Side-chain replacements in a nanobody against a DUF5615 protein

The target is a DUF5615 domain-containing protein from Candidatus Gottesmanbacteria.

Target sequence: MKFLVDENFHLAIYQFLKDQGYDATSVAKDYSSFEDLEILSIANKEKRVIITNDKDFGFLIYQQKLPHKGIILFRLKSELSELKIERLKVLFLKKLEFSDSFIVITENRIRIKGAGSII

Starting nanobody, numbered sequentially rather than by an antibody scheme: EVQLVESGGGLVQAGGSLRLSCVASGITGPLETMAWYRQPPGNERDWVATINGDETNYADSVKGRFTVSRDNAKNTLYLQMNSLEPEDTATYYCWDLDRIIWGQGTLVTVSS

Structure prediction before any mutation:
Amino acid sequence: MKFLVDENFHLAIYQFLKDQGYDATSVAKDYSSFEDLEILSIANKEKRVIITNDKDFGFLIYQQKLPHKGIILFRLKSELSELKIERLKVLFLKKLEFSDSFIVITENRIRIKGAGSII
Amino acid sequence: EVQLVESGGGLVQAGGSLRLSCVASGITGPLETMAWYRQPPGNERDWVATINGDETNYADSVKGRFTVSRDNAKNTLYLQMNSLEPEDTATYYCWDLDRIIWGQGTLVTVSS
């Protein structure tokens, strides 16, 4: 599974994924001048799951009806990278297929909205 | 090289109509996921319409007035704009999601 990590200038999640042996790219490292629409297009072309705390990706997917290859959206009160990494570890233990899924992670829940059309 | 070129913009009176074209050149395969955006003077770029396969979707501000369509024989995306209002004044851009490319834009000015 391949990832594109949209975490401003922190690389902690990116580095965690690389240390775990995943194929990951970083917006802060590779695409710092790119907007969310361009990031979505790049992730789709490279077949990457986007990891982000930017809820505007929900706007792109559900209002503008743009396709995606998977989105993991953090909705945490804390911005600590350690908490995000712990929540990712919980997600990975569930052994779920993340492709084409829109996943929302909070402190207490992991919700999967699926890869369906929105009416 | 892959290019998107918009055309059909211009000056039109309120209540009038324009048809924008976005021609793709240097491509292989069909147009699949395309969108129109617009940037009003001094404002951020706004979403107008999306076409993905046979499905079309529109911003609330243009529903019922604008129609997006595609002709893959001509590699062309269209935006038919009817009942134009001064608030529709903007530079209109097309976007090819799969090829990650913007057009250069075409200016639409709607006078009252």

Every structure and outcome here comes from prediction, and none has been measured.

The first step makes three replacements in the starting nanobody, T50R in CDR2 and W95M and L97Y in CDR3, and the variant ranks worse. Beforehand, binder T50 hydrogen-bonds to the backbone of target Q64, and binder W95 rests on target L37. Binder L97 lies against target S41, L66 and P67, with its backbone hydrogen-bonded to that serine. The variant cannot be placed reliably on the target, so its contacts are unknown. A long arginine may be unable to reproduce threonine's short-range bond, but any of the three could be responsible. The starting design remains the reference, the best design so far and the basis for the next step.

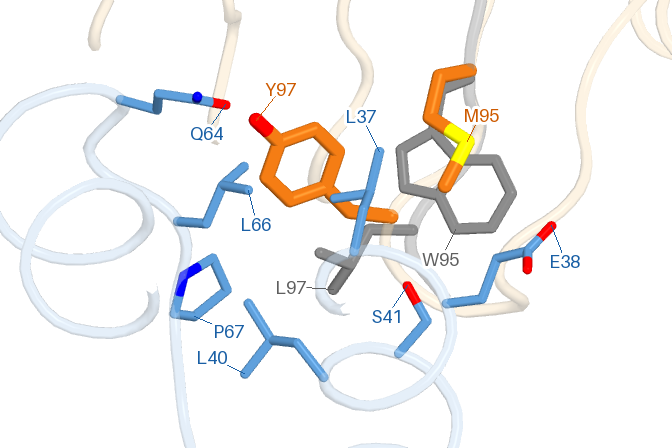
Binder L97Y and W95M are overlaid on the reference pose near target L37, S41 and L66, with old side chains gray, new ones orange and target residues blue. Only one of the repeated predictions is pictured each time, with dashes for its possible hydrogen bonds; the text goes by what most predictions agree on, which may be fewer bonds.

Next come T33H in CDR1 and N52Y and E55Q in CDR2, which together reduce predicted binding. In the reference, binder T33 sits against target P67, binder N52 only grazes that proline, and binder E55 has no consistent partner. No dependable pose emerges afterward. Two new rings near the proline could crowd the target's loop, although their effects are not separated. The reference stays.

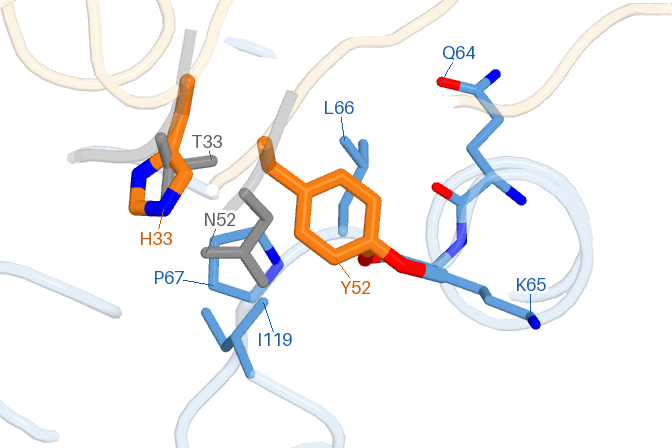
Binder N52Y and T33H are shown with target Q64, K65, L66 and P67.

N57S, alone in CDR2, is predicted to be tolerated, ranking about level with the reference. Binder N57 leans on target K65. Serine keeps that contact and adds a hydrogen bond to the backbone of target Q64. An extra hydrogen bond need not bring a gain, perhaps because both partners give up water to form it. The replacement is not carried forward.

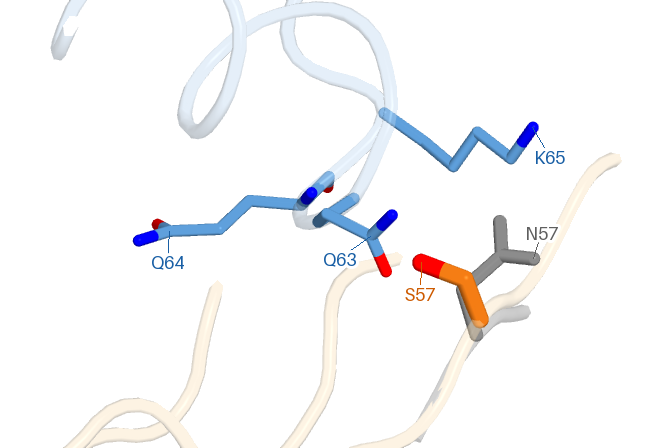
Binder N57S appears beside target Q63, Q64 and K65.

Combining N57W in CDR2 with L97F and I100T in CDR3 greatly improves predicted binding. Binder W57 still meets target K65, now offering a broad ring to the lysine's long side chain. Binder F97 keeps leucine's contacts with target S41, L66 and P67, including the backbone hydrogen bond, and also reaches target L40 and N44. Where binder I100 lay against target S41 and I42, T100 touches target E38 and S41 and hydrogen-bonds to target S41 and K45.

A plausible reading is that phenylalanine covers more of the surface between the target's helix and loop, while threonine's hydroxyl suits the helix's polar residues. This step alone cannot divide the credit. All three replacements enter the new reference.

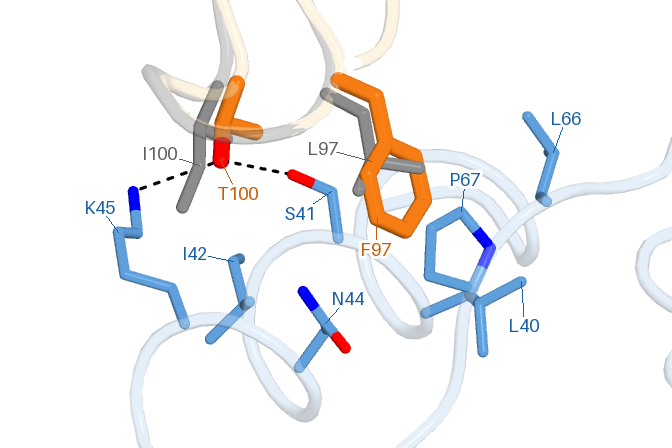
Binder L97F and I100T are drawn with target L40, S41, N44, K45, L66 and P67.

With T33F in CDR1, the design ranks far worse than this new reference. Binder T33 contacts target P67, and the phenylalanine variant has no trustworthy placement. Aromatic rings often stack well on proline, but there may be too little room here, which would also fit the earlier variant containing histidine. Threonine stays.

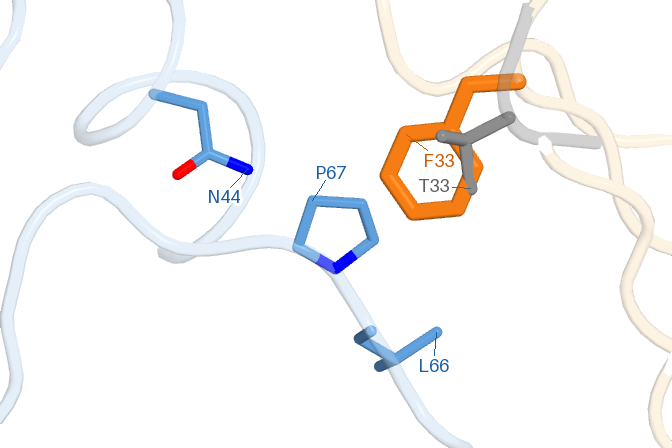
Binder T33F is shown near target N44, L66 and P67.

The CDR3 replacement F97I is predicted to be severely damaging. Binder F97 spans target L40, S41 and N44 on the helix and L66 and P67 on the loop, whereas with isoleucine the whole pose is uncertain. Both residues are hydrophobic, so the likely difference is shape: isoleucine branches next to the backbone and lacks the ring's reach. The reference keeps phenylalanine.

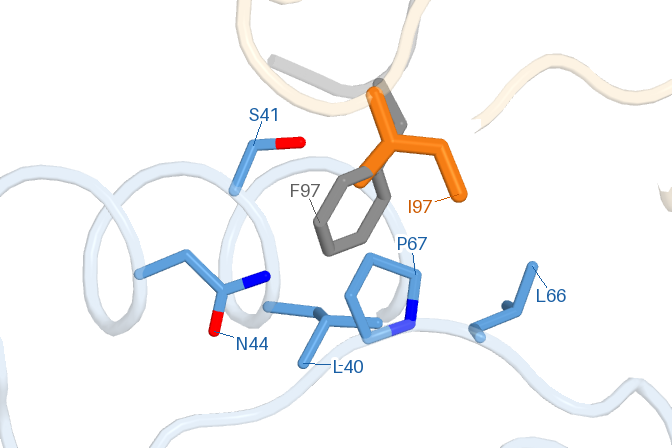
Binder F97I appears with target L40, S41, N44, L66 and P67.

Predicted binding falls sharply with W57V in CDR2. The tryptophan that rests on target K65 is gone, and no reliable complex is modelled. Valine probably cannot cover the lysine as an indole ring can, and it offers no aromatic face to the positive charge. This single replacement suggests that binder W57 matters even though it has the same partner as the original asparagine. It is retained.

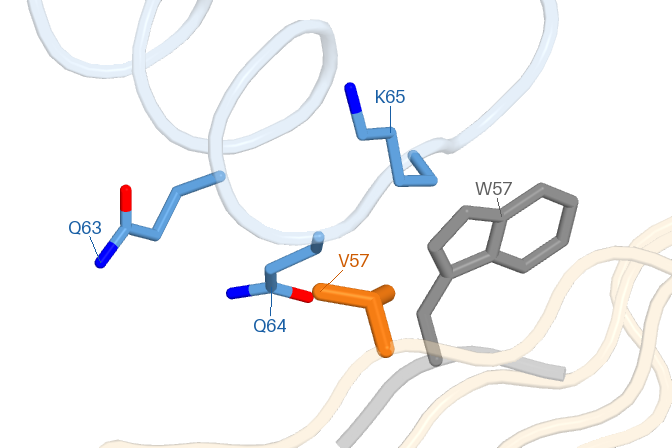
Binder W57V is drawn beside target Q63, Q64 and K65.

T100Q in CDR3 ranks far worse. Binder T100 hydrogen-bonds to target S41 and K45, while glutamine's contacts cannot be assigned with confidence. Glutamine can also form hydrogen bonds, but its polar group sits farther from the backbone, so polarity alone appears insufficient. The reference is unchanged.

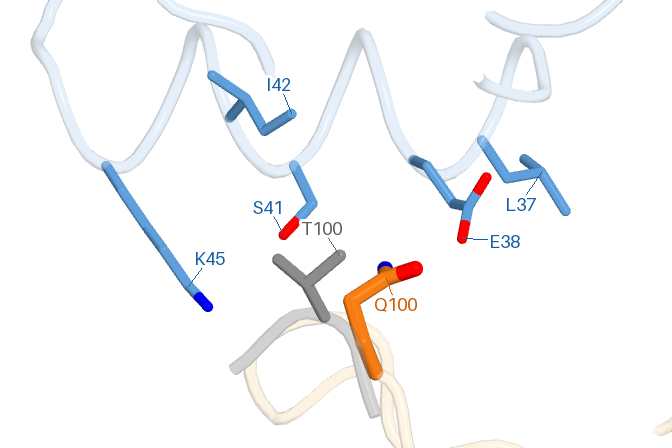
Binder T100Q is shown with target E38, S41, I42 and K45.

The next step joins W57F, F97I and T100V, and predicted binding is strongly reduced. It shrinks the ring facing target K65, removes the ring between target L40 and P67, and swaps the hydroxyl near target S41 and K45 for a methyl group. The resulting pose is unresolved. Since F97I causes a large predicted loss by itself, little can be concluded about the other two. None is kept.

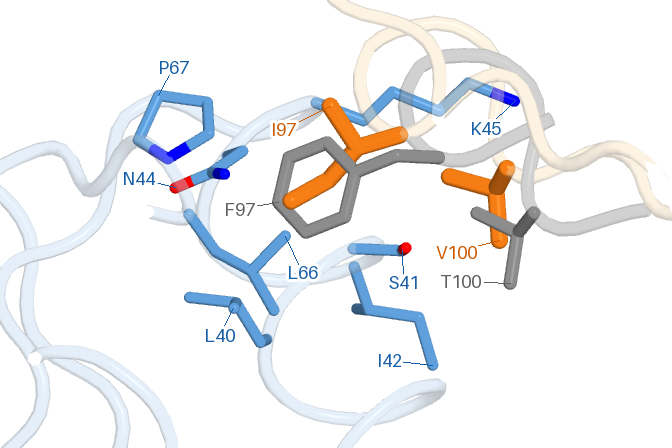
Binder F97I and T100V appear near target L40, S41, K45, L66 and P67.

W95H, F97A and R99H, all in CDR3, are together predicted to be highly damaging. In the current reference, binder W95 lies against target E38 and S41, binder F97 bridges helix and loop, and binder R99 only brushes target K45. The variant yields no credible arrangement. Cutting phenylalanine back to alanine is a likely cause, though the histidines may contribute. The reference stands.

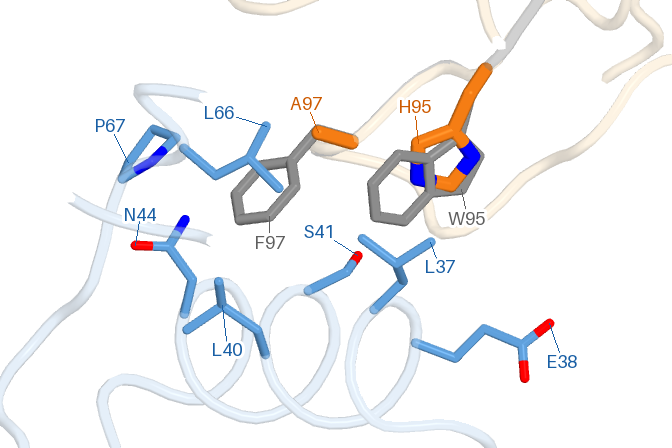
Binder F97A and W95H are overlaid on the reference pose beside target L37, E38, S41, L66 and P67.

Replacing three consecutive CDR3 residues through D98Y, R99P and T100L gives a design that ranks far worse. Binder D98 lightly touches target N44 and K45, and binder R99 is similarly peripheral, but binder T100 supplies hydrogen bonds to the helix. With no secure pose to inspect, the explanation is tentative: leucine lacks the hydroxyl, proline may reshape the loop, and tyrosine adds bulk. All three are dropped.

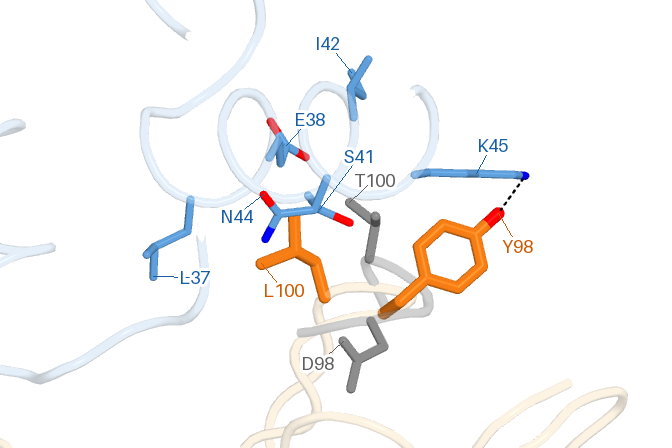
Binder T100L and D98Y are drawn with target E38, S41, I42, N44 and K45.

N52L, F97D and T100S together cut predicted binding steeply. Binder N52 has only marginal contact with target P67, and serine preserves the hydroxyl of binder T100. Aspartate is the most drastic change, putting a charge where the ring met the nonpolar target residues L40, L66 and P67. That makes it the leading suspect, but the new contacts are undetermined and serine is not tested separately. The reference carries on.

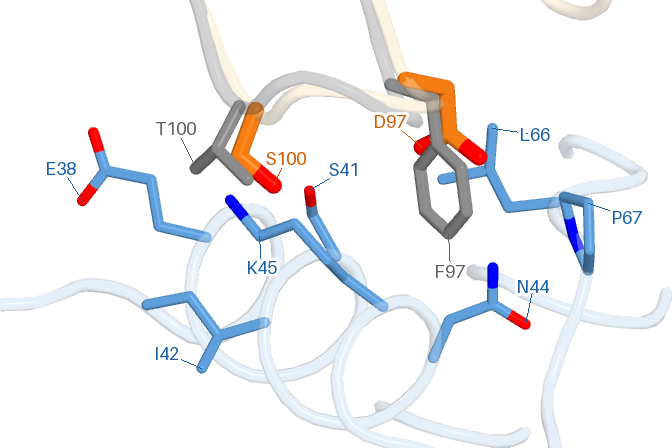
Binder F97D and T100S are overlaid on the reference pose near target S41, K45, L66 and P67.

A variant bearing W57L in CDR2 and D98S and R99G in CDR3 ranks far below the reference. Binder D98 and R99 only skim the target around K45, whereas binder W57 lies on target K65. The variant's position is unclear. Loss of the indole would fit the valine result, although glycine could also loosen CDR3. These replacements are set aside.

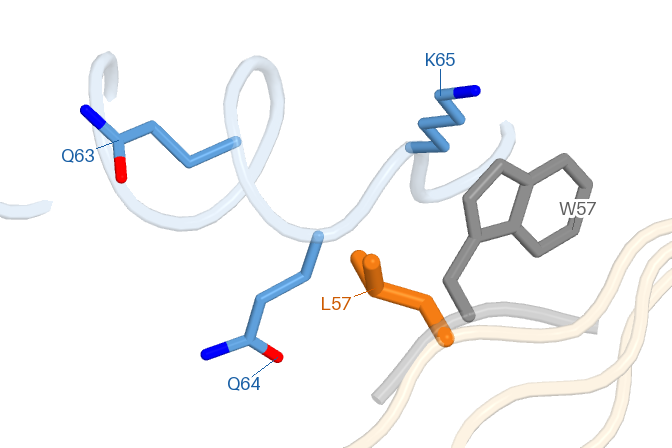
Binder W57L appears with target Q63, Q64 and K65.

On its own, F97R is predicted to be very damaging. Binder F97 contacts target L40, L66 and P67 as well as S41 and N44, and the arginine variant has no well-defined pose. Arginine has ample length, so reach alone seems inadequate, and a flexible, charged chain probably suits this largely nonpolar patch poorly. Phenylalanine remains.

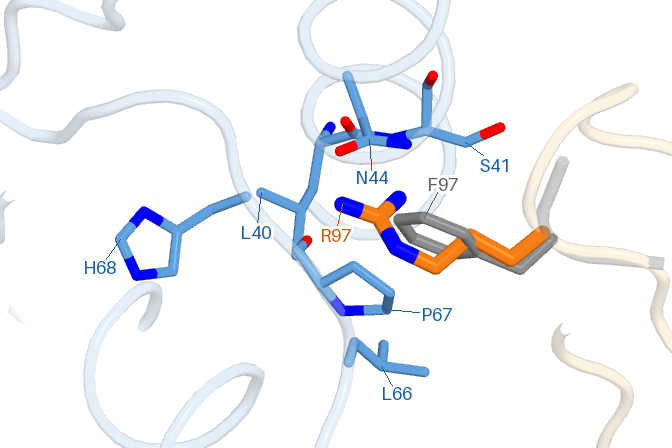
Binder F97R is overlaid on the reference pose with target L40, S41, N44, L66, P67 and H68.

With N52I, F97L and T100I, predicted binding is much reduced. This restores the starting residues at binder positions 97 and 100 while keeping W57, and the complex is no longer modelled confidently. The result fits a loss of the ring's reach to target L40 and N44 and of threonine's bonds to target S41 and K45. However, N52I, near target P67, prevents a clean comparison. The reference holds.

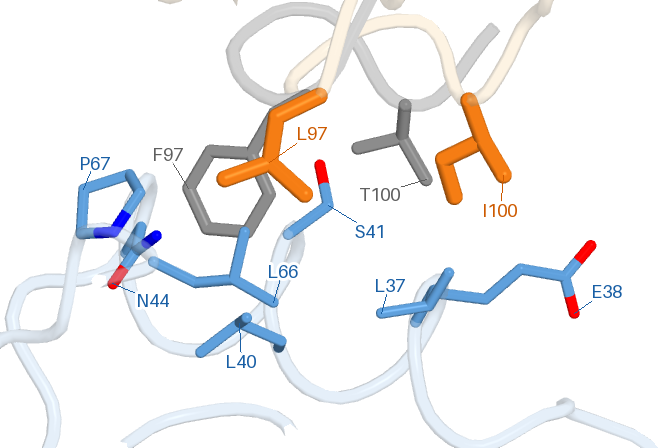
Binder F97L and T100I are shown near target E38, L40, S41, N44, L66 and P67.

W95F in CDR3 is predicted to be advantageous. Binder W95 touches target E38 and S41, whereas F95 touches target L37 and S41. Its neighbours gain contacts too: binder F97 now reaches target L37, and binder T100 reaches target I42. The smaller ring may let CDR3 settle more closely against the helix while keeping an aromatic surface there. This variant becomes the reference.

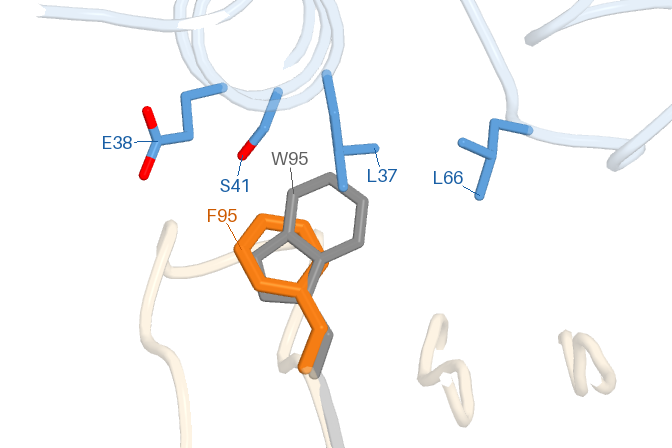
Binder W95F is drawn with target L37, E38, S41 and L66.

The best design overall carries N57W, W95F, L97F and I100T. It ranks far better than the starting nanobody, and its interface is predicted with confidence.

Final sequence: EVQLVESGGGLVQAGGSLRLSCVASGITGPLETMAWYRQPPGNERDWVATINGDETWYADSVKGRFTVSRDNAKNTLYLQMNSLEPEDTATYYCFDFDRTIWGQGTLVTVSS

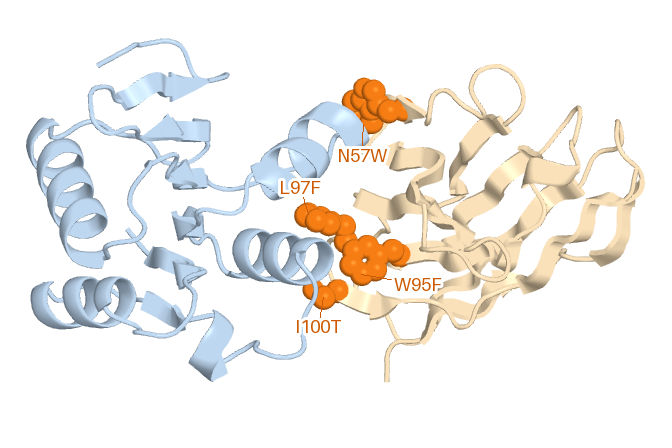
The whole final complex is shown with the target pale blue, the binder pale orange and the side chains that differ from the start as orange spheres.

The predictions favor a binder that engages both the target's helix from L37 to K45 and its stretch from Q63 to P67. Binder position 97 bridges the two and does best with phenylalanine among the residues tried. At binder position 95, phenylalanine against target L37 and S41 is preferred to the larger tryptophan. Binder position 100 favors threonine, a short side chain that can hydrogen-bond near target S41 and K45, and position 57 favors tryptophan's broad ring against target K65.

Around these, the favored design keeps binder T33 on target P67 and binder T50 bonded to the backbone of target Q64. The framework also takes part, although no step tests it. Binder Y37 contacts target L37 and hydrogen-bonds to target Q64, binder W47 lies on target Q63 and Q64, and binder W102 meets target L37 and hydrogen-bonds to target E38.

The clearest things to avoid in the binder, each predicted to be damaging in isolation, are a bulky phenylalanine at 33, a small valine at 57, a branched isoleucine or charged arginine at 97, and a longer glutamine at 100. Replacements that rank worse only in combination remain individually uncertain.